User: Which surface does this nanobody cover on its target, a DUF503 domain-containing protein from Dehalococcoides?

Target: MSLHAGILKLWLDLPENTSLKGKRQIIQPLIRQLQNRFNLSVAEAEEMDRWKTAVIGISCISNSAVVADQLLNKVLAFVTDGGFDVVIRDFQIEIMAV

Starting nanobody: EVQLVESGGGLVQPGGSLTLSCAASGFTFSRYLMAWYRQAPGKKRELVAFITTRGSTFYMDSVKGRFTISRDNAKNSVYLQMNSLRAEDTAVYYCAAKSISSSATSWGQGTLVTVSS

Computed backbone of the complex, before any changes:
């Protein structure tokens, strides 16, 4: 079996947020919940100085490309349904042999 | 006021196909993430698929490869093409819209899909 890395990039809109402090109060709990519910690494990147948008990077490692893809799809469903004050503007998934 | 009207539901045999439509009005359609949910009798409503404002599509594993979500911004409509239908796909299907200007979700009234011999 080969090793696979799964990468999910999320572009999020925070339509009701009006400050960088407010953004952290939305995004930090989201990041913590992703880390607590799933076996993955999560980081905010890009657009750090924007109040109404966030970019989240998510990664996992698996010996199965199918399993990595399924995990990232569960993350997408969770973010959409989880009651967070965010809307998914777009996303990209890449699964690669490493 | 946001209005979503689903259509295209009906009775179909296993292995058959159906296309659901959702006509949207009362809002700027191109600014909404559009989704299909379904609710089988006695079960909670579950996500089926969504399409972002940028056109990226997501499918739950149970429908991936059989269902296709699409949108037509000129017609203010979202579609769900359902192929290779199974008995477990029997449910009321709901169209949902999530605004990038607010976190509120708007829901249609639903259309029934029954997959039975």

Expert: It covers the target helix running from Asp69 to Asp81 and the neighboring strand from Val87 to Phe91. The binder's CDR2 spans both, its framework meets the helix, and its CDR3 reaches target Thr80, Val87 and Asp13. Numbering is sequential along each chain, not by an antibody scheme. All structures and binding changes here come from computer prediction rather than laboratory measurement.

User: What about threonine in place of Lys98 and phenylalanine in place of Ser101?

Expert: In CDR3, Lys98 hydrogen-bonds to the backbone of target Thr80, and Ser101 grazes target Pro15. The pair is expected to reduce affinity sharply. The model cannot place this binder reliably, and neither mutation can be blamed alone. The starting sequence remains the working design.

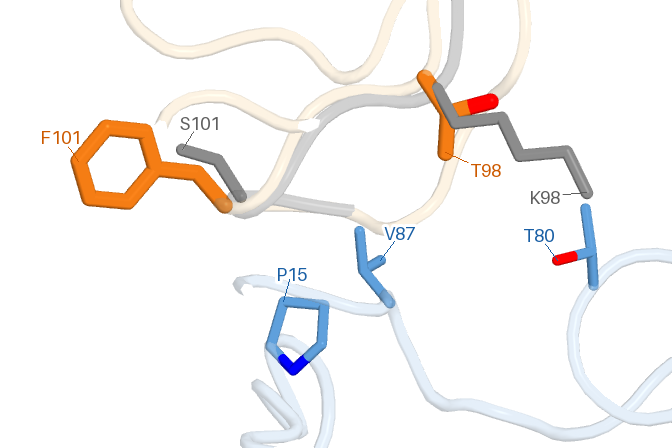
Thr98 and Phe101 (orange) replace lysine and serine (gray) near target Pro15, Thr80 and Val87 (blue). In every panel, a dashed line is a polar contact in that particular model; some don't hold up in repeat predictions, and the text doesn't count them.

User: And lysine in place of Arg54, with isoleucine in place of Thr57?

Expert: In CDR2, Arg54 rests against target Asp90 and the similarly charged Arg89, while Thr57 skims target Phe91. Together the mutations are expected to enhance affinity, and both enter the working design. Lys54 keeps those neighbors without the close approach of like charges, Ile57 still only skims Phe91, and binder Thr52 loses contact with Asp90. This comparison alone cannot say which mutation matters.

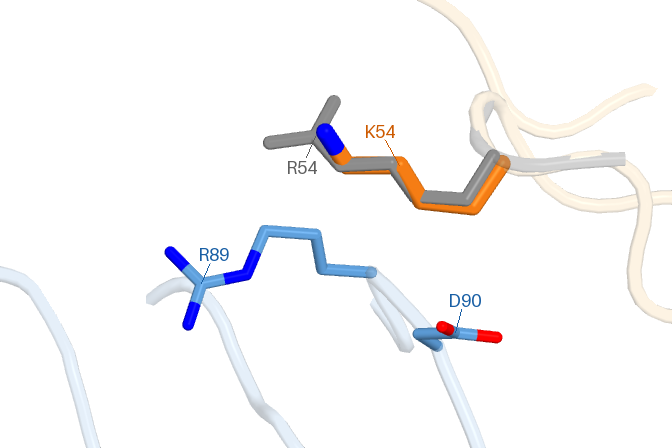
Lysine replaces Arg54 beside target Arg89 and Asp90.

User: What if arginine goes back in place of Lys54?

Expert: Lys54 lies against target Arg89 and Asp90. Reverting it is expected to make little difference, so lysine stays. The like charges approach again, and binder Ser56 gains a hydrogen bond to the backbone of target Phe91. This suggests Ile57 supplies the earlier gain, though its faint contact does not explain how.

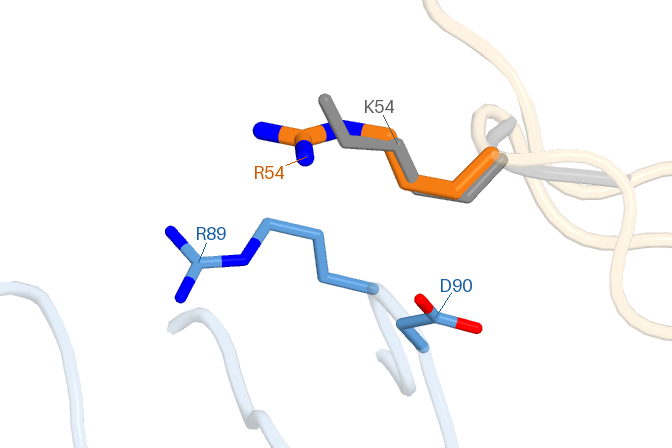
Arginine replaces Lys54 beside target Arg89 and Asp90.

User: How does tyrosine in place of Phe58 fare?

Expert: This CDR2 ring sits on the target helix at Asn73, Leu76 and Ala77. Tyrosine is expected to help and joins the working design. It covers the same residues, while binder Ser56 gains a hydrogen bond to the backbone of target Phe91. The hydroxyl may suit this partly polar patch, although it shows no bond of its own to the target.

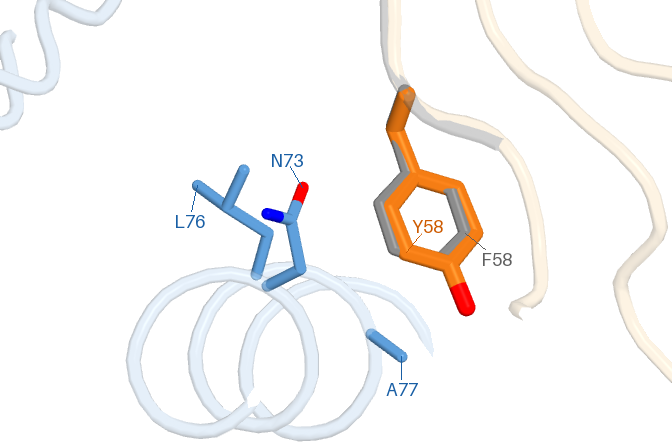
Tyrosine replaces Phe58 near target Asn73, Leu76 and Ala77.

User: What about phenylalanine in place of Lys98?

Expert: Lys98 donates a hydrogen bond to the backbone of target Thr80. The mutation is expected to hurt badly. The ring only brushes target Thr80 and Val87, and binder Ser56 loses its bond to target Phe91. A side chain with no polar tip probably suits that backbone poorly.

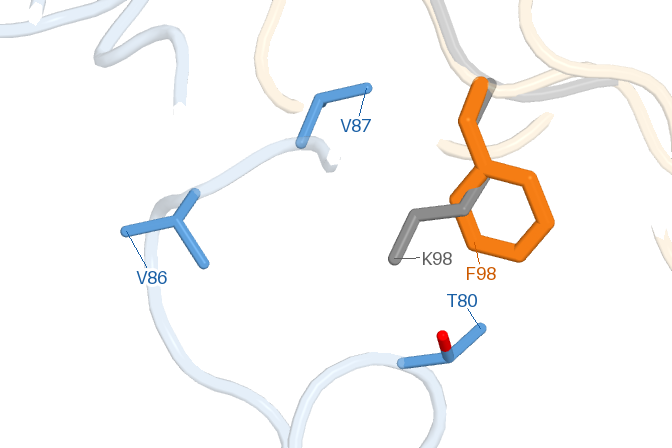
Phenylalanine replaces Lys98 near target Thr80, Val86 and Val87.

User: And phenylalanine in place of Ser99?

Expert: Ser99, in CDR3, lightly touches target Pro15 and Val87. Phenylalanine is expected to reduce affinity. It keeps only a faint contact with Val87, and binder Ile100 comes away from target Asp13, so the added bulk may shift the loop.

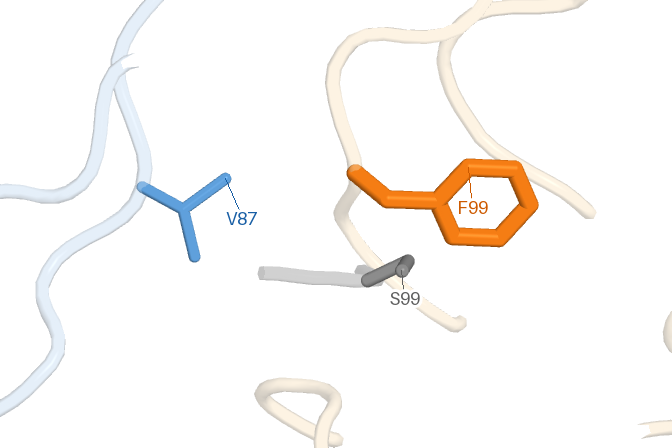
Phenylalanine replaces Ser99 near target Val87.

User: What does glycine in place of Ala104 do?

Expert: Ala104 is a CDR3 residue with no consistent target contact. The mutation is expected to enhance affinity, so the working design now carries Lys54, Ile57, Tyr58 and Gly104. Glycine makes no consistent contact either, so contacts do not explain the gain. Its backbone freedom might let the loop settle more comfortably.

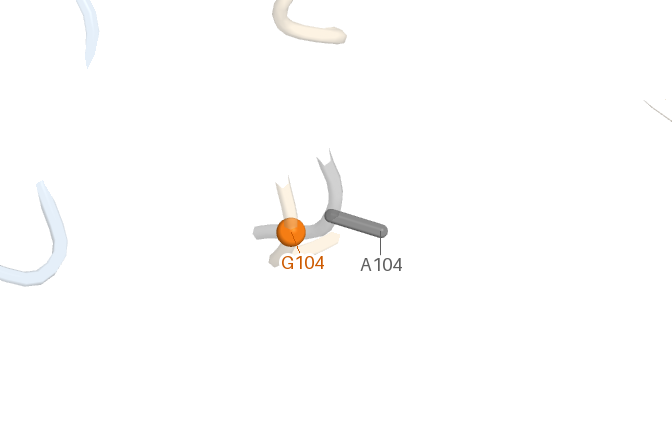
Glycine replaces Ala104, with no target residue close enough to show.

User: How about leucine in place of Ser99?

Expert: The serine just reaches target Pro15 and Val87. Leucine is expected to hurt. It makes the same light contacts, which leaves the cause unclear, though the loop may prefer a small residue here.

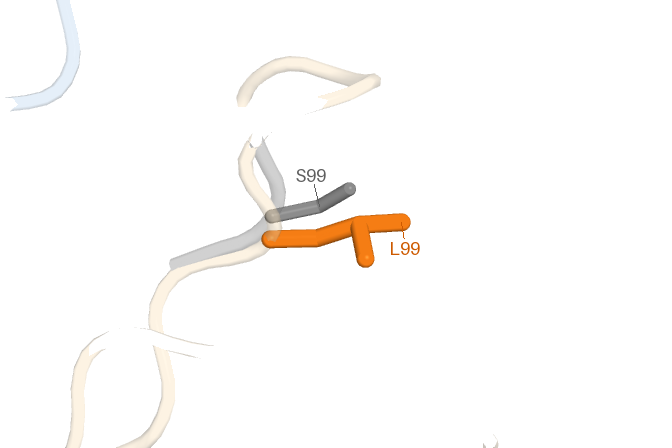
Leucine replaces Ser99, with no target residue close enough to show.

User: And tyrosine in place of Phe50?

Expert: Phe50, in CDR2, nestles against target Leu76, Thr80 and Phe91, where helix meets strand. Adding the hydroxyl is expected to reduce affinity greatly. Tyr50 hydrogen-bonds to Thr80 and the Leu76 backbone and still leans on Thr80, but loses its packing with Leu76 and Phe91. The new bonds apparently cannot repay the lost hydrophobic fit.

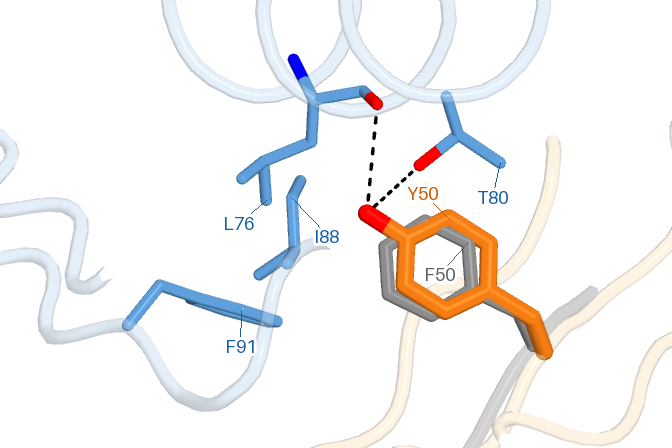
Tyrosine replaces Phe50 among target Leu76, Thr80, Ile88 and Phe91.

User: What about tyrosine in place of Lys54, with phenylalanine in place of Ser101?

Expert: Lys54 contacts target Arg89 and Asp90, and Ser101 grazes target Pro15. This combination is expected to hurt severely. The binder docks differently, with Tyr54 against target Val66 and Asp69, and Phe101 brushing target Glu94 and Ile95. One or both rings may fit the original site poorly, but their effects cannot be separated.

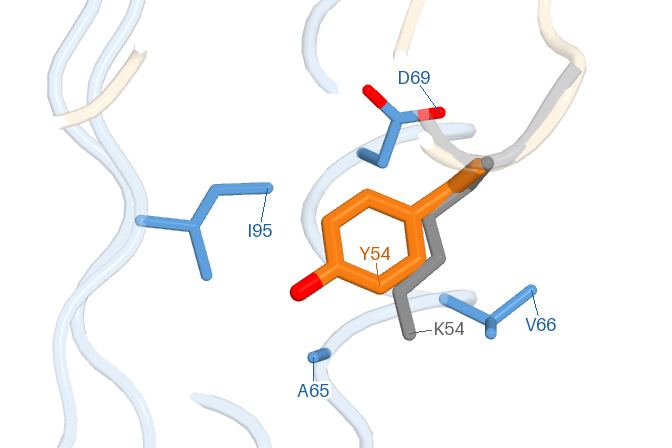
Tyrosine replaces Lys54 near target Ala65, Val66, Asp69 and Ile95, with the old binder overlaid on the new pose.

User: What happens with leucine in place of Lys98?

Expert: In the working design, Lys98 bonds to the backbone of target Thr80 and also lies along target Val87. Leucine is expected to reduce affinity substantially. It rests on Thr80 without the bond or the Val87 contact, and the backbone of binder Ser103 loses a hydrogen bond to target Glu16. Hydrophobic contact alone seems insufficient here.

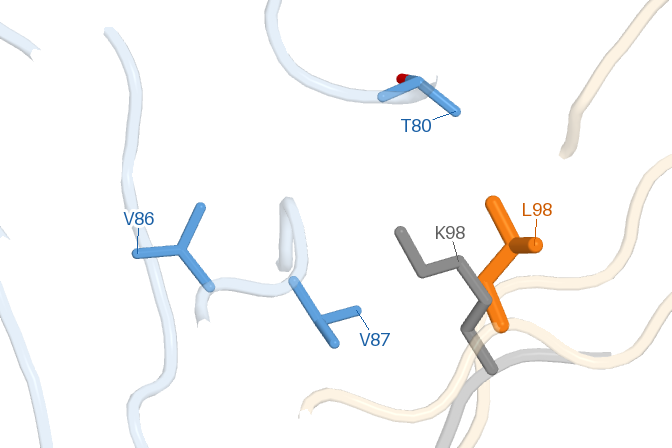
Leucine replaces Lys98 near target Thr80, Val86 and Val87.

User: And aspartate in place of Ser99, with glycine in place of Ser103?

Expert: Ser99 skims target Pro15 and Val87. Ser103 rests against target Glu16, hydrogen-bonds to it through its own backbone, and also bonds to target Asp85. The pair is expected to hurt. Asp99 merely grazes Val87, Gly103 grazes Pro15 and Val87, and binder Thr52 loses contact with target Ile88. Either the lost bonds or a new negative charge near an acidic patch could be responsible.

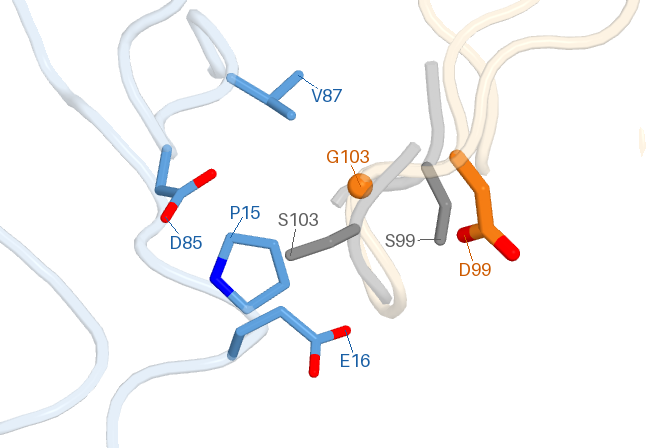
Aspartate and glycine replace Ser99 and Ser103 near target Pro15, Glu16, Asp85 and Val87.

User: How about leucine in place of Thr52 and alanine in place of Ser56?

Expert: Both CDR2 residues face the target strand. Thr52 touches its Ile88, Arg89 and Phe91 and bonds to the Arg89 backbone, while Ser56 bonds to Asp90 and touches Phe91. Changing both is expected to reduce affinity steeply. No reliable binding arrangement emerges, plausibly because two hydroxyls that hold the strand are removed at once.

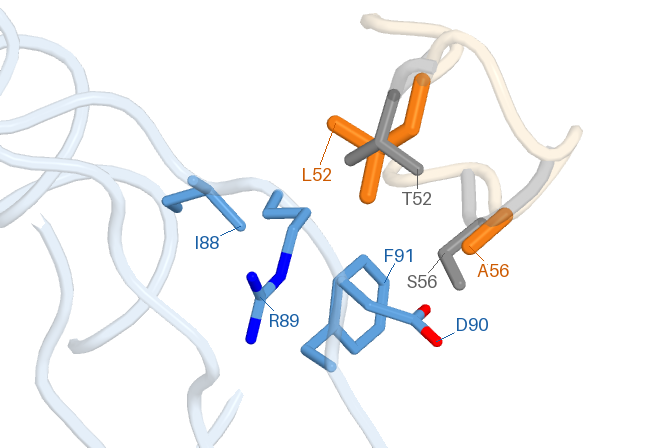
Leucine and alanine replace Thr52 and Ser56 near target Ile88, Arg89, Asp90 and Phe91.

User: What about asparagine in place of Lys98?

Expert: Lysine stretches along target Val87 to the backbone of Thr80. Asparagine is expected to hurt a great deal. It retains only a slight touch on Val87, and binder Ser103 loses its bond to target Glu16, although binder Lys54 gains a backbone-to-backbone bond with target Arg89. Asparagine is polar but probably too short.

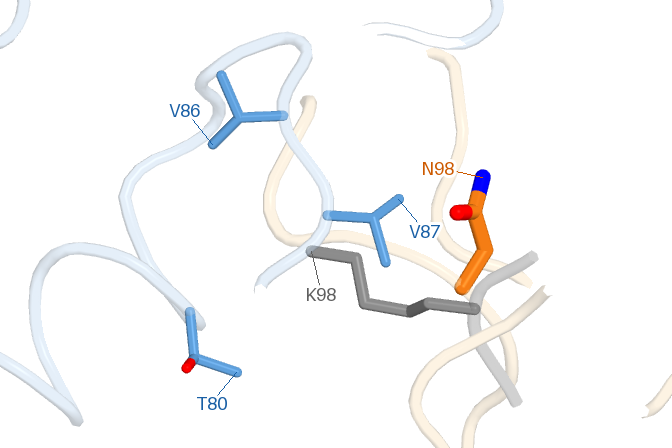
Asparagine replaces Lys98 near target Thr80, Val86 and Val87.

User: And tyrosine in place of Lys98?

Expert: The lysine's partners are again target Thr80 and Val87. Affinity is expected to stay about level, and the working design keeps lysine. Tyr98 lies against both residues without the hydrogen bond, so that bond appears replaceable. Since phenylalanine fares so poorly, length combined with a polar tip may be what counts.

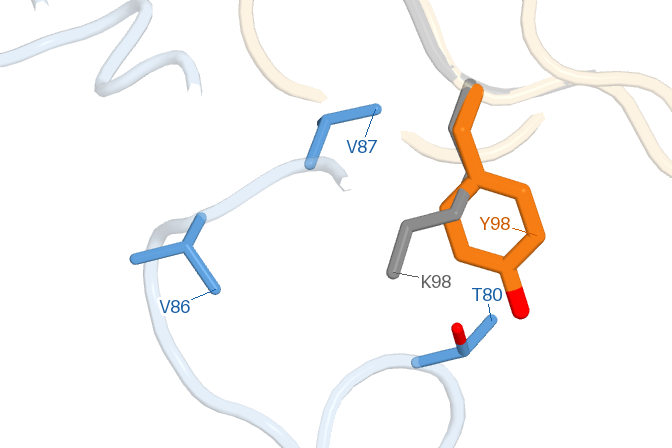
Tyrosine replaces Lys98 near target Thr80, Val86 and Val87.

User: What does glycine in place of Ser103 do alone?

Expert: Ser103 hydrogen-bonds to target Glu16 and Asp85. The mutation is expected to neither help nor hurt, so serine stays. Gly103 only brushes target Pro15 and Glu16, suggesting those bonds add little. That points to Asp99 as the likelier problem in the earlier pair.

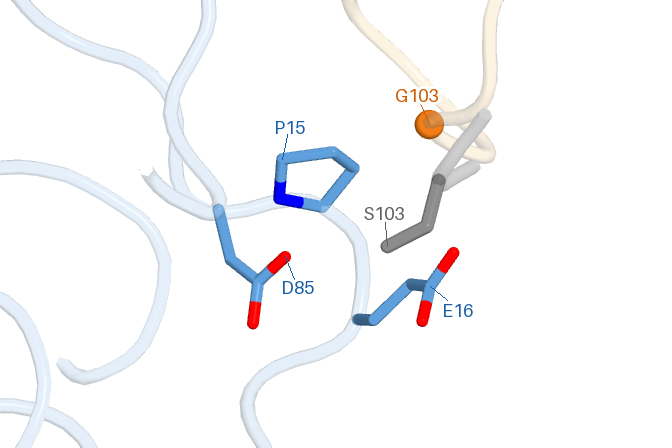
Glycine replaces Ser103 near target Pro15, Glu16 and Asp85.

User: How does glutamate in place of Tyr58 fare?

Expert: Tyr58 covers target Asn73, Leu76 and Ala77. Glutamate is expected to reduce affinity drastically. The model finds no dependable placement, perhaps because a charged group replaces a broad ring over the nonpolar Leu76 and Ala77.

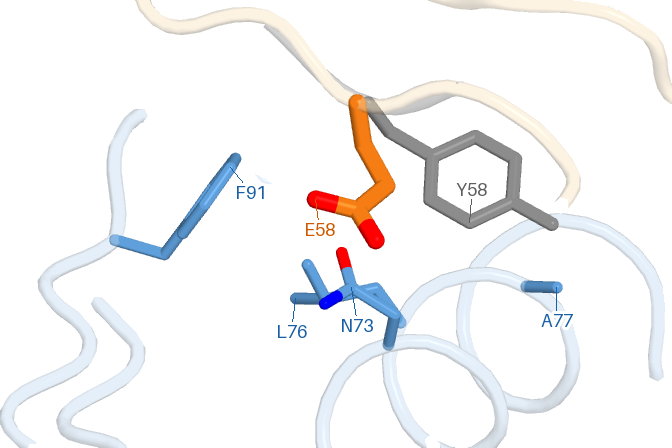
Glutamate replaces Tyr58 near target Asn73, Leu76, Ala77 and Phe91, with the variant overlaid on the earlier pose.

User: And asparagine in place of Tyr58?

Expert: This removes the same ring from target Asn73, Leu76 and Ala77, and is expected to hurt heavily. Asn58 hydrogen-bonds to the side chain and backbone of Asn73, and binder Asp61 gains a salt bridge with target Lys74. These polar links seem a poor substitute for aromatic packing.

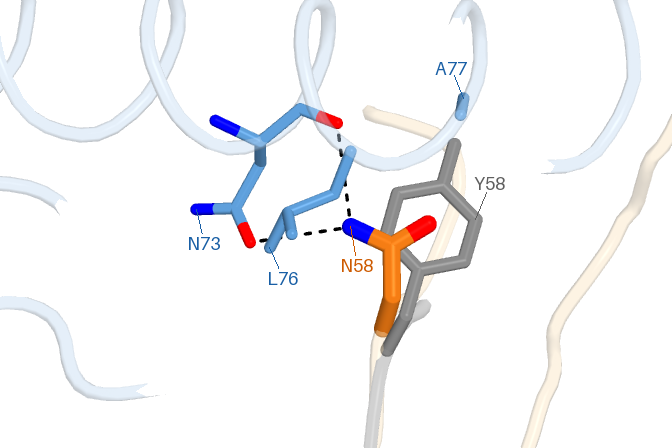
Asparagine replaces Tyr58 near target Asn73, Leu76 and Ala77.

User: What about serine in place of Lys54?

Expert: Lys54 runs alongside target Arg89 and Asp90. Serine is expected to reduce affinity by a wide margin. It bonds to Asp90 and the Arg89 backbone, but keeps its packing only with Asp90. Since lysine and arginine perform alike, a long, positively charged side chain probably matters more than added hydrogen bonds.

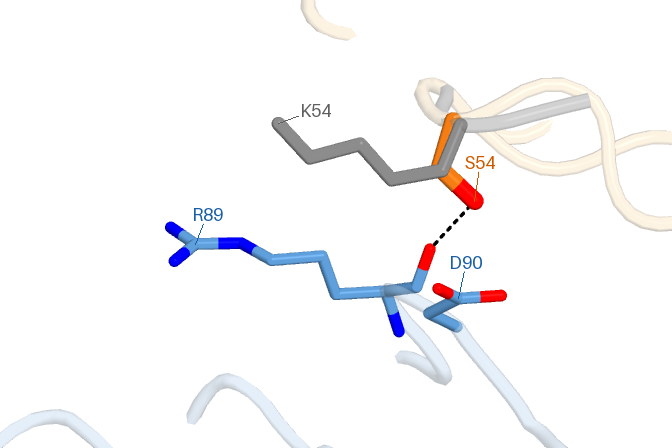
Serine replaces Lys54 beside target Arg89 and Asp90.

User: Which design comes out best overall?

Expert: The one carrying Lys54, Ile57, Tyr58 and Gly104. Together these mutations are expected to enhance affinity greatly over the start, and the interface is predicted with confidence.

Its sequence: EVQLVESGGGLVQPGGSLTLSCAASGFTFSRYLMAWYRQAPGKKRELVAFITTKGSIYYMDSVKGRFTISRDNAKNSVYLQMNSLRAEDTAVYYCAAKSISSSGTSWGQGTLVTVSS

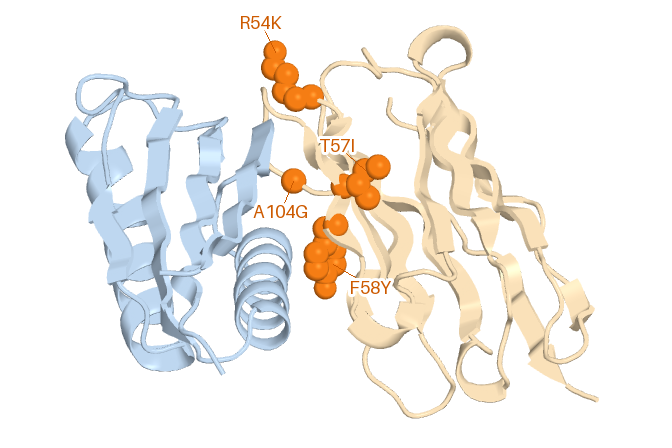
The whole complex, with the target pale blue, the binder pale orange and the mutated side chains as orange spheres.

User: What does this target want from a binder?

Expert: The predictions favor aromatic cover for its helix: phenylalanine at binder position 50, against target Leu76, Thr80 and Phe91, and tyrosine at 58. Along the strand they favor lysine or arginine at 54, and small hydroxyl side chains at 52 and 56, though those two are judged only as a pair.

In CDR3, they favor a long side chain with a polar tip at 98, lysine or tyrosine, reaching target Thr80 and Val87, and serine at 99. Position 103 tolerates glycine. Gly104 and probably Ile57 are expected to help despite little or no target contact.

They argue against tyrosine at 50, losing the ring at 58, serine at 54, short or purely hydrophobic residues at 98, and bulk or probably negative charge at 99. Phenylalanine at 101 is suspect but never assessed alone. At 50, 54 and 58, trading packing for extra hydrogen bonds is expected to reduce affinity.